# Nanobody swaps against adenylyl-sulfate kinase

Target, adenylyl-sulfate kinase: MKPFVLWMTGLPCSGKTTIVKDLQRDIPNLAMLDGDELREWFSPKDFSKEARNEHNKRVAHLAKLLLKHGVSSVVSLVSPYMENRKTAREIVGASGQFAECYVKCSLAKCEERDVKGMYAKARKGEIKQFTGIDDPYEAPENADLTIDTEHEPPSESADKIRDFLRSKSLV

Starting nanobody, numbered sequentially along the chain: EVQLVESGGGLVQPGGSLRLSCAASGGTIRYSVIGWFRQAPGKEREFVAAILVVIGLTAYADSVKGRFTISADNSKNTAYLQMNSLKPEDTAVYYCAKGGSRRGGDWGQGTLVTVSS

The predicted pose of the binder on its target:
Amino acid sequence: MKPFVLWMTGLPCSGKTTIVKDLQRDIPNLAMLDGDELREWFSPKDFSKEARNEHNKRVAHLAKLLLKHGVSSVVSLVSPYMENRKTAREIVGASGQFAECYVKCSLAKCEERDVKGMYAKARKGEIKQFTGIDDPYEAPENADLTIDTEHEPPSESADKIRDFLRSKSLV
Amino acid sequence: EVQLVESGGGLVQPGGSLRLSCAASGGTIRYSVIGWFRQAPGKEREFVAAILVVIGLTAYADSVKGRFTISADNSKNTAYLQMNSLKPEDTAVYYCAKGGSRRGGDWGQGTLVTVSS
């Protein structure tokens, strides 16, 4: 079994974390690199564009290190800029083992979900440079896989990812 | 979901040592980032140390570098925080967390470390 990096990008509250938890139930030896968790531990309270760019690079380097140790990983990160995702792919450097997954969900739907209350706080100005509100999200044009979490349950989205990984002989 | 239970706290003199344990059940920690955090009375919870268990990659807060060592034992599904050269400023309740699992207030009881003459 060849190790892989699945780089999941999408708006906050697009369903990324729920899907990763589903994948972990039956894909063994899969590390989750949760961007919010890692930011809390390694990149405290600086949400500037520069800090987010450095965090994106840090996560890519962790994913590359895991690959070198034969460990597959899923990155759950907003990763809002096309340059972020391009840089991540370049850092990881293993083209047959890196896949970008666009978790597609409209801003309106993500904001309606707002399970952590983050959109509400951003609308009140309590959170600055929040992706989708006062910072842009640049949707991928050529992701290796696109899943539409707005119009399907999380289990269906996870199954599409499993099918994709099988089609690449990665699982 | 993975359950984490902290233990090993106690009263210790300045300069002393303690080893904290973070025992996991309901799932493996091998493919997780496990972190230690602490909270002194009246202060915000702060990061102490983290380990990406499968590859042993560690990170430490500047205030504990050289004194604290985080490690993990996969056969026991347990992470450890070895605390040496303890100072009164290390007095706090210590918590462990697995990636994302304790965000939003899911913190357990923690284990109290008191460093006092």
């Amino acid at each position: 079994m060849k190790p892989f990096v699945l780089w999941m990008t999408g708006l906050p509250c697009s369903g990324k974390t729920t899907i990763v938890k589903d994948l972990q139930r039956d894909i063994p030896n899969l590390a989750m690199l949760d961007g919010d968790e890692l930011r809390e531990w390694f990149s405290p309270k600086d949400f500037s564009k520069e800090a987010r760019n450095e965090h994106n690079k840090r996560v890519a380097h962790l994913a590359k290190l895991l690959l070198k140790h034969g460990v597959s990983s899923v990155v759950s990160l907003v990763s809002p800029y096309m340059e972020n995702r391009k840089t991540a792919r370049e850092i990881v450097g293993a083209s047959g083992q890196f896949a970008e997954c666009y978790v597609k969900c409209s801003l309106a739907k993500c904001e309606e979900r707002d399970v952590k209350g983050m959109y509400a706080k951003a609308r009140k100005g309590e959170i600055k440079q929040f992706t989708g509100i006062d910072d842009p999200y640049e949707a991928p044009e050529n992701a290796d896989l696109t899943i539409d979490t707005e119009h399907e349950p999380p289990s269906e989205s996870a199954d599409k990812i499993r099918d994709f990984l099988r089609s690449k002989s990665l699982v | 979901e993975v359950q984490l239970v902290e233990s090993g706290g106690g009263l210790v003199q300045p300069g002393g040592s303690l080893r904290l344990s973070c025992a996991a059940s309901g799932g493996t920690i091998r493919y997780s980032v496990i972190g230690w955090f602490r909270q002194a009375p009246g202060k915000e919870r702060e990061f102490v140390a983290a380990i990406l268990v499968v590859i042993g990659l560690t990170a430490y807060a500047d205030s504990v570098k050289g004194r604290f060592t985080i490690s993990a034992d996969n056969s026991k599904n347990t992470a450890y925080l070895q605390m040496n050269s303890l100072k009164p400023e290390d007095t706090a309740v210590y918590y462990c967390a697995k990636g994302g699992s304790r965000r939003g207030g899911d913190w357990g009881q923690g284990t109290l470390v008191t460093v006092s003459s």

All structures and outcomes here are computed predictions, untested by experiment.

## CDR3 and the target's E37–W41 helix

Binder G99, in CDR3, only grazes target E37 and W41. Is G99F predicted to weaken binding?

Result: No, binding looks unaffected, and the starting design remains the baseline. The new ring rests on both target residues, and binder R102 gains salt bridges to target E37 and E40. These added contacts bring no evident benefit.

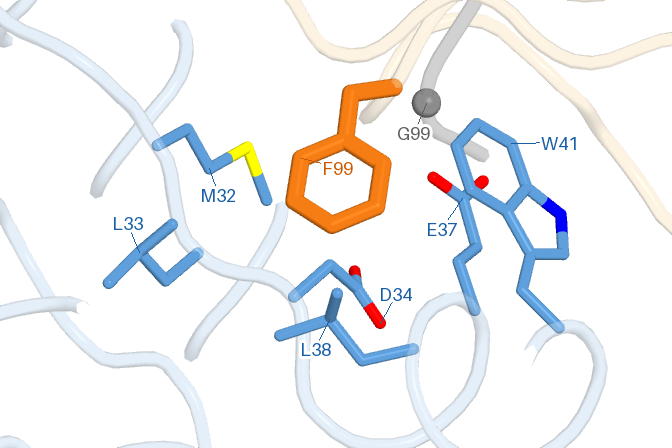
G99F near target E37 and W41, with the old side chain gray, the new one orange and target residues blue. Here and below, any dashes link polar atoms that lie close in one sampled model; the text follows the consensus of the predictions, so the two can differ.

Could G99Q, at the same lightly touching position, boost predicted affinity?

Result: Yes, by a large margin, and this candidate becomes the baseline. Q99 lies against target D34 and L38 and hydrogen-bonds to the D34 backbone, while binder F47 gains contact with target F42. Glutamine probably suits the spot by combining reach with a polar tip.

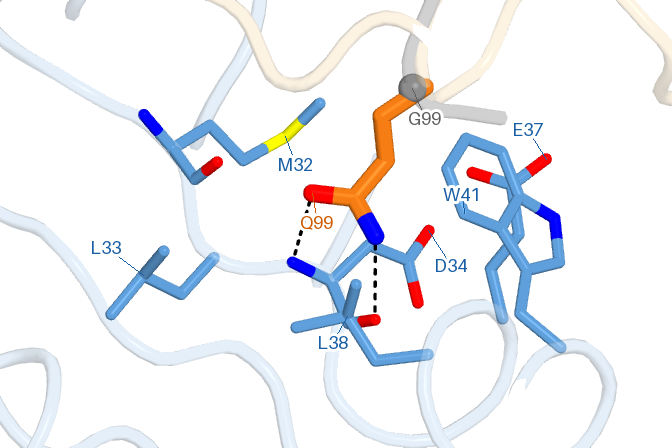
G99Q near target D34, L38 and W41.

Binder G105, also in CDR3, has no consistent target contact. Would G105P be expected to raise or lower binding?

Result: Raise it, most likely, and the swap joins the baseline. P105 sits against target E37 and W41. Binder Y31, V33 and A97 gain contacts with target L30, L38 and W41 respectively, although Q99 loses its hydrogen bond. Proline may both stiffen the loop and help cover the tryptophan.

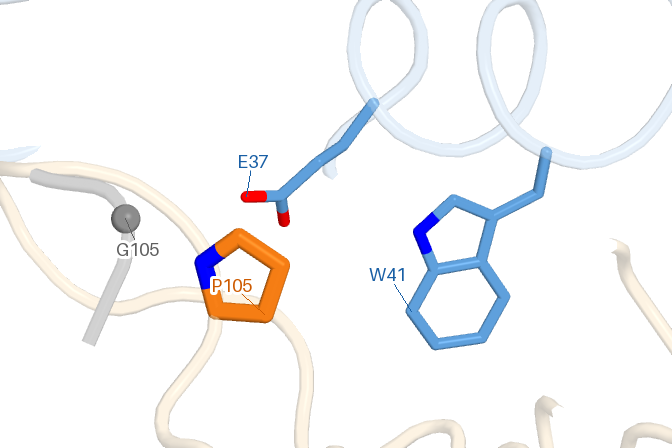
G105P near target E37 and W41, with the old binder laid onto the new pose.

Binder G35, in CDR1, brushes target W41. In CDR3, Q99 contacts target E37, L38 and W41, R102 hydrogen-bonds to target T18, and G104 grazes target E37 and K116. What happens to predicted binding with G35S+Q99Y+R102K+G104P?

Result: It falls sharply, and the baseline stands. No reliable pose emerges. Replacing two glycines could restrict backbone shapes the binder needs, but no single swap can be blamed.

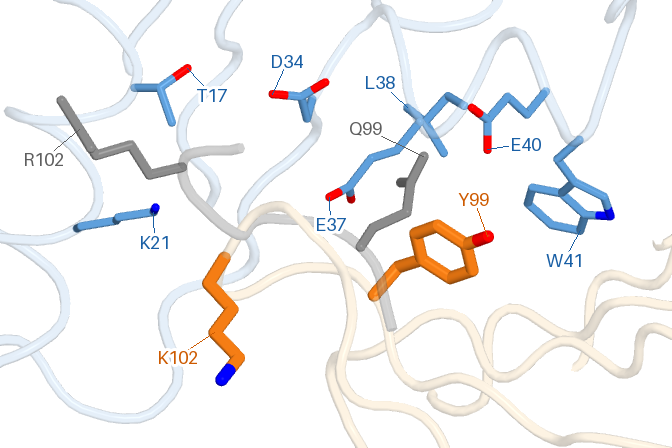
Q99Y and R102K near target T17, K21, E37 and W41.

Binder V53, in CDR2, has no lasting contact, R103 skims target V115 and K116, and Q99 and R102 sit as before. Is V53P+Q99V+R102G+R103D a stronger predicted binder than the baseline?

Result: No, weaker, so it is set aside. V99 keeps target E37 and W41 but loses L38. G102 makes backbone hydrogen bonds to target D34, E37 and K116, D103 grazes target K21 and E37, and P53 stays clear. Shortening residue 99 and placing an acid near target E37 are both plausible costs.

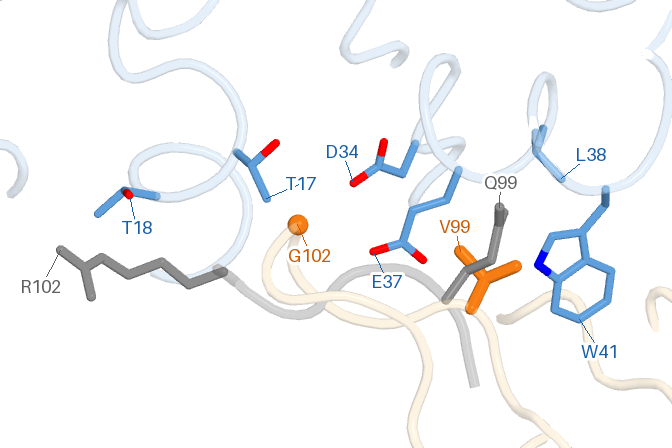
Q99V and R102G near target T18, D34, E37 and L38.

## The surface around target M32, L38 and W41

Binder V33, in CDR1, touches target L38, and L57, in CDR2, touches target L65. V53 and R103 still make little or no contact. Is V33I+V53P+L57F+R103G predicted to weaken binding?

Result: No, it strengthens it, and all four swaps enter the baseline. I33 reaches target W41 as well as L38, and F57 lies on target L62. P53 and G103 add no contacts. Larger hydrophobic side chains may fill this nonpolar surface better, though this candidate alone cannot apportion credit.

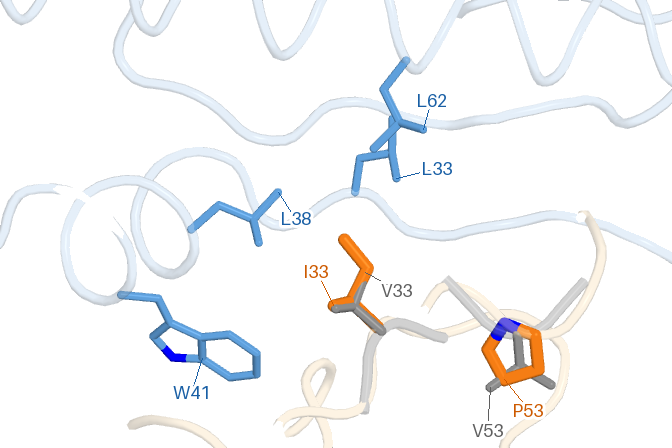
V33I and V53P, with target L33, L38, W41 and L62.

Binder A97, at the base of CDR3, rests against target W41. Could A97M boost predicted affinity?

Result: No, it likely reduces it greatly, so alanine stays. M97 still touches W41, but binder Y31 loses its packing on target L30 and A31 and its backbone hydrogen bond with target M32. The longer side chain seems to nudge the binder out of position, at a cost that new contacts with target E40 and K21 do not repay.

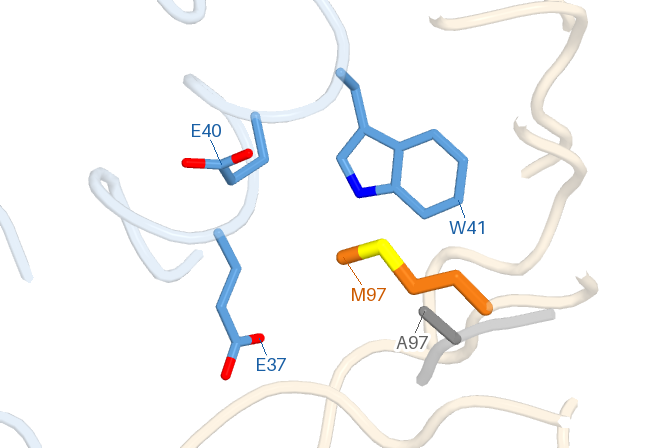
A97M near target E37, E40 and W41.

In the current baseline, binder Q99 again hydrogen-bonds to the target D34 backbone, and it touches target L38 and W41. Would Q99M be expected to raise or lower binding?

Result: Lower it, most likely, so glutamine stays. M99 lies against target D34, E37, L38 and W41 but cannot donate that hydrogen bond. Since methionine has similar reach, the polar tip probably matters, even though the bond is not present in every favorable pose.

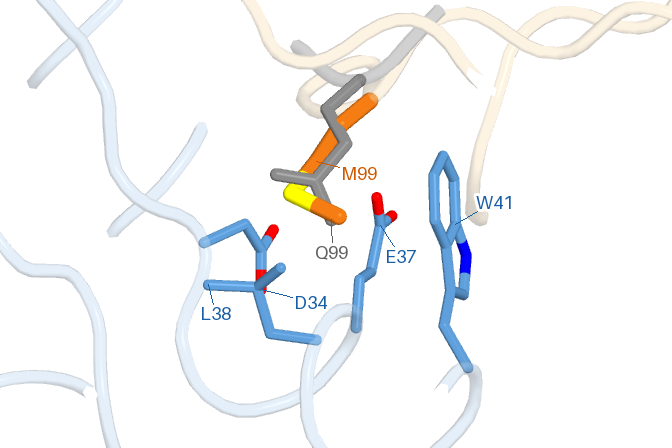
Q99M near target D34, E37, L38 and W41.

Binder Y31, in CDR1, hydrogen-bonds to target N29, lies along target N29–A31 and pairs backbones with target M32. S101 grazes target T17, K21 and E37, Q99 bonds to target D34, and P105 covers target E37 and W41. What happens to predicted binding with Y31T+Q99M+S101L+P105K?

Result: It drops steeply, leaving the baseline in place. The pose shifts. T31 touches only target N29 and V71, L101 and K105 have no steady contact, and M99 spreads along target M32–D34, E37, L38 and W41. Losing the tyrosine and proline contacts probably compounds the cost of Q99M.

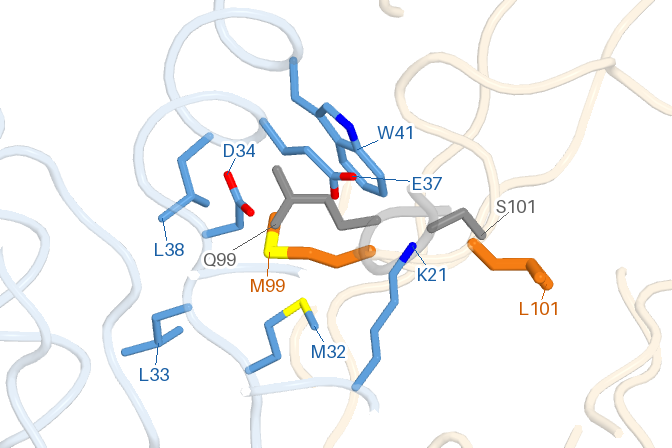
Q99M and S101L near target K21, M32, D34 and W41.

## The target's L62–H69 helix and the flanking loops

In CDR2, binder I55 contacts target L65, L66 and H69, and F57 contacts target L62. In CDR3, G103 skims target V115 and K116, and P105 covers target E37 and W41. Is I55L+F57D+G103L+P105L a stronger predicted binder than the baseline?

Result: No, far weaker, and it is dropped. It has no dependable pose. A charged aspartate facing leucines is one suspect among the four swaps.

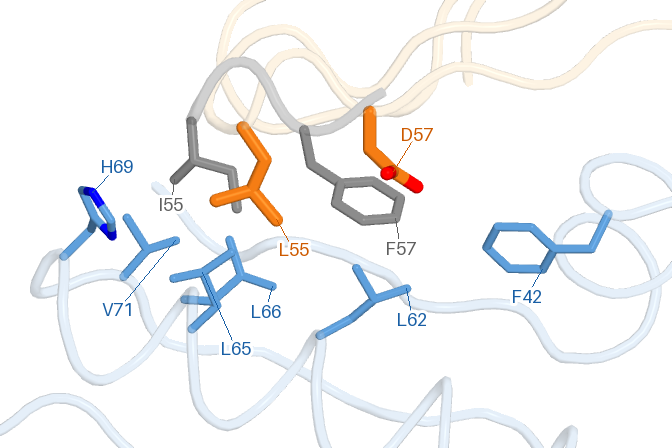
I55L and F57D near target L62, L65, L66 and H69.

Binder I34 and G35 brush target W41, G100 grazes target K21, M32 and E37, and P105 rests on target E37 and W41. Is I34P+G35E+G100P+P105V predicted to weaken binding?

Result: Yes, severely, so none of these swaps is kept. With no trustworthy pose, contacts cannot explain the loss. Proline and a charge at the end of CDR1 might disturb the nanobody's own fold.

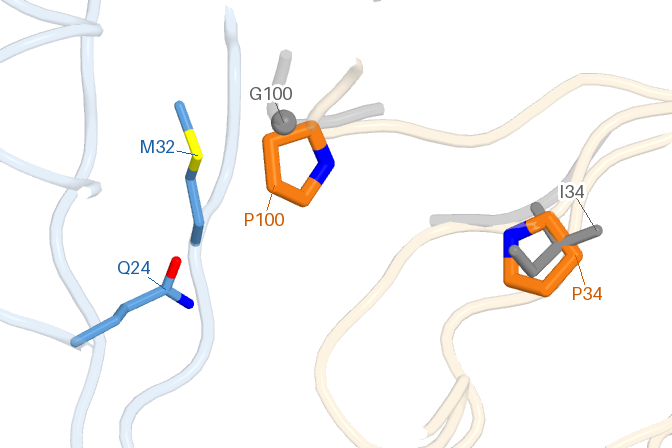
G100P and I34P with target Q24 and M32, the variant laid onto the earlier design's pose.

Binder F57 lies on target L62. Could F57L, a return to the original residue, boost predicted affinity?

Result: No, it likely reduces it, and F57 stays. Leucine touches target L65 instead of L62. This isolates one of the four swaps adopted together and suggests that the ring's reach to L62 contributes.

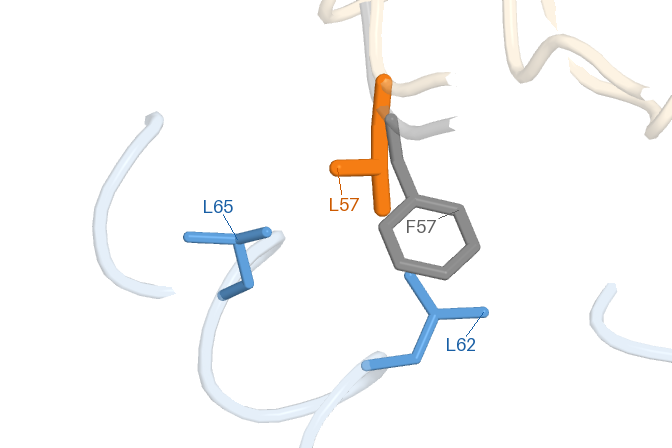
F57L near target L62 and L65.

Binder Y31 lies along target N29–M32, I34 brushes target W41, and CDR2's L52 and V54 touch target L66 and V71 respectively. Would Y31H+I34F+L52F+V54H be expected to raise or lower binding?

Result: Lower it, most likely by a lot, so the baseline holds. No convincing pose is found. Three aliphatic side chains become bulkier rings, which may crowd the interface or the binder's core.

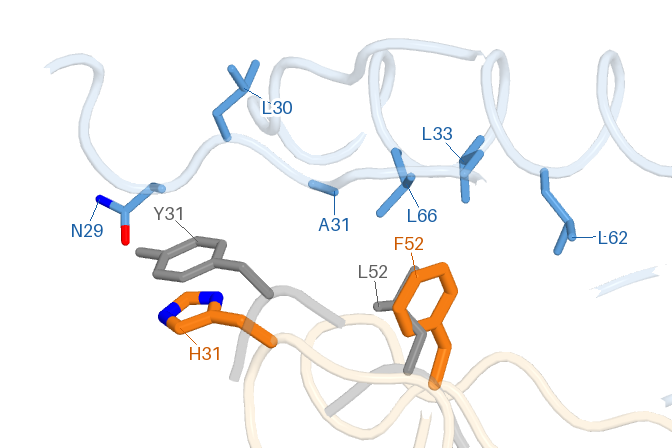
Y31H and L52F near target N29, L30, A31 and L66.

Binder G103 makes only glancing contact with target V115 and K116. What happens to predicted binding with G103A?

Result: It stays about level, and glycine is retained. A103 touches the same residues just as lightly, and binder I33 adds contact with target L33. This peripheral position apparently has room for a methyl group but little use for one.

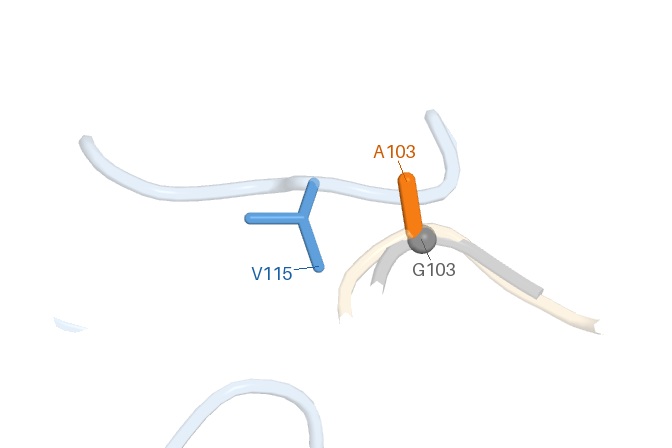
G103A near target V115.

Binder G35 brushes target W41, V54 touches target V71, I55 contacts target L65, L66 and H69, and R102 grazes target T18 and K21. Is G35T+V54I+I55L+R102P a stronger predicted binder than the baseline?

Result: No, much weaker, and it is discarded. Its pose is too uncertain to interpret. The CDR2 swaps are chemically mild, so added bulk at 35 or a constrained CDR3 may be responsible, but neither is tested alone.

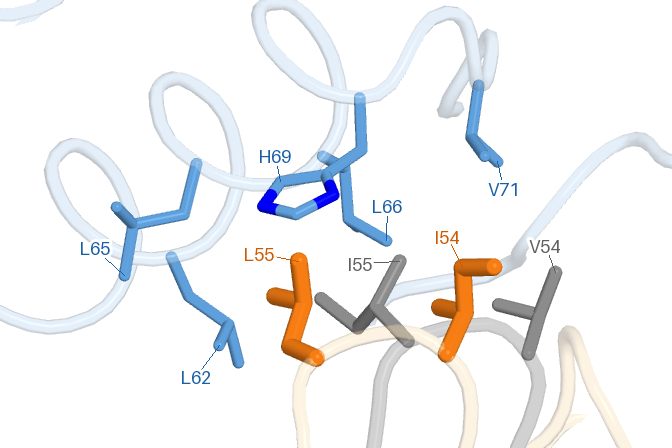
I55L and V54I near target L65, L66, H69 and V71.

Binder S32 grazes target M32, F57 touches target L62, A97 touches target W41, and P105 covers target E37 and W41. Is S32R+F57H+A97Q+P105Y predicted to weaken binding?

Result: Yes, greatly, and the baseline is unchanged. R32, Q97 and Y105 form hydrogen bonds to the target's L30 backbone, W41 and E40 respectively, and H57 keeps target L62. However, Y105 leaves W41, and binder Y31 loses the same contacts as with A97M. Crowding at 97 may again be displacing CDR1.

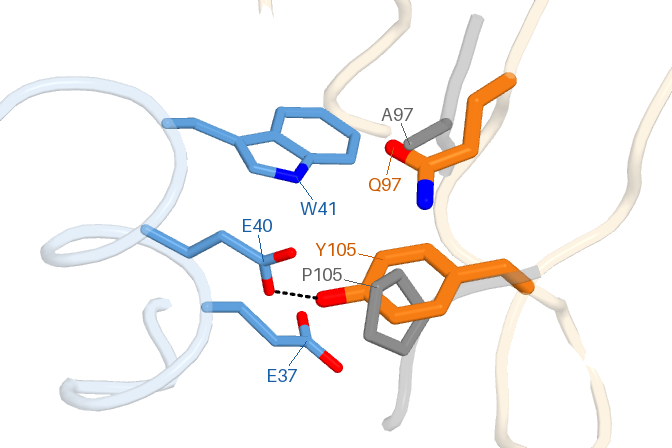
P105Y and A97Q near target E37, E40 and W41.

## What the target wants

The best design carries V33I+V53P+L57F+G99Q+R103G+G105P. It has a confidently modelled interface and is predicted to bind far better than the start.

Final sequence: EVQLVESGGGLVQPGGSLRLSCAASGGTIRYSIIGWFRQAPGKEREFVAAILPVIGFTAYADSVKGRFTISADNSKNTAYLQMNSLKPEDTAVYYCAKQGSRGGPDWGQGTLVTVSS

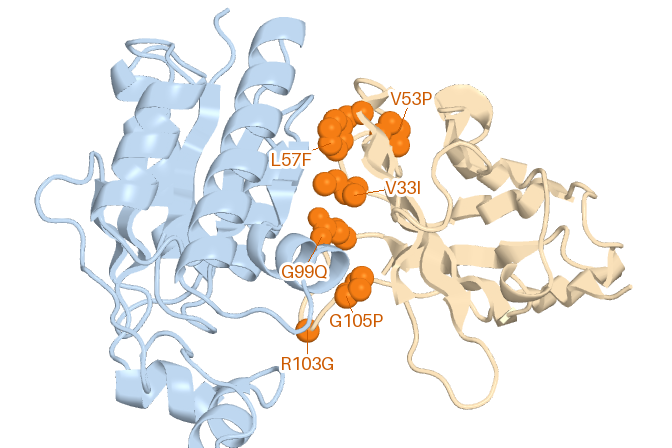
The final complex, with the target pale blue, the binder pale orange and side chains that differ from the start as orange spheres.

The predictions favor a snug, mostly nonpolar enclosure of target W41, made by binder I33, F37, F47, A50, A97 and P105. Position 97 does best as a small alanine, and proline beats glycine at 105. Position 99 favors glutamine, which can touch target L38 and hydrogen-bond to the D34 backbone.

On the target's L62–H69 helix and nearby V71, the favored design presents hydrophobic L52, V54, I55 and F57, with phenylalanine preferred over leucine at 57. It also keeps binder Y31 against target N29–A31, with its backbone bonded to target M32.

The predictions argue against bulk at 97, a purely hydrophobic side chain in place of Q99, and extra contacts gained at the expense of Y31. Every candidate that replaces binder G35 or P105 fares much worse, though always alongside other swaps, so those warnings are less certain.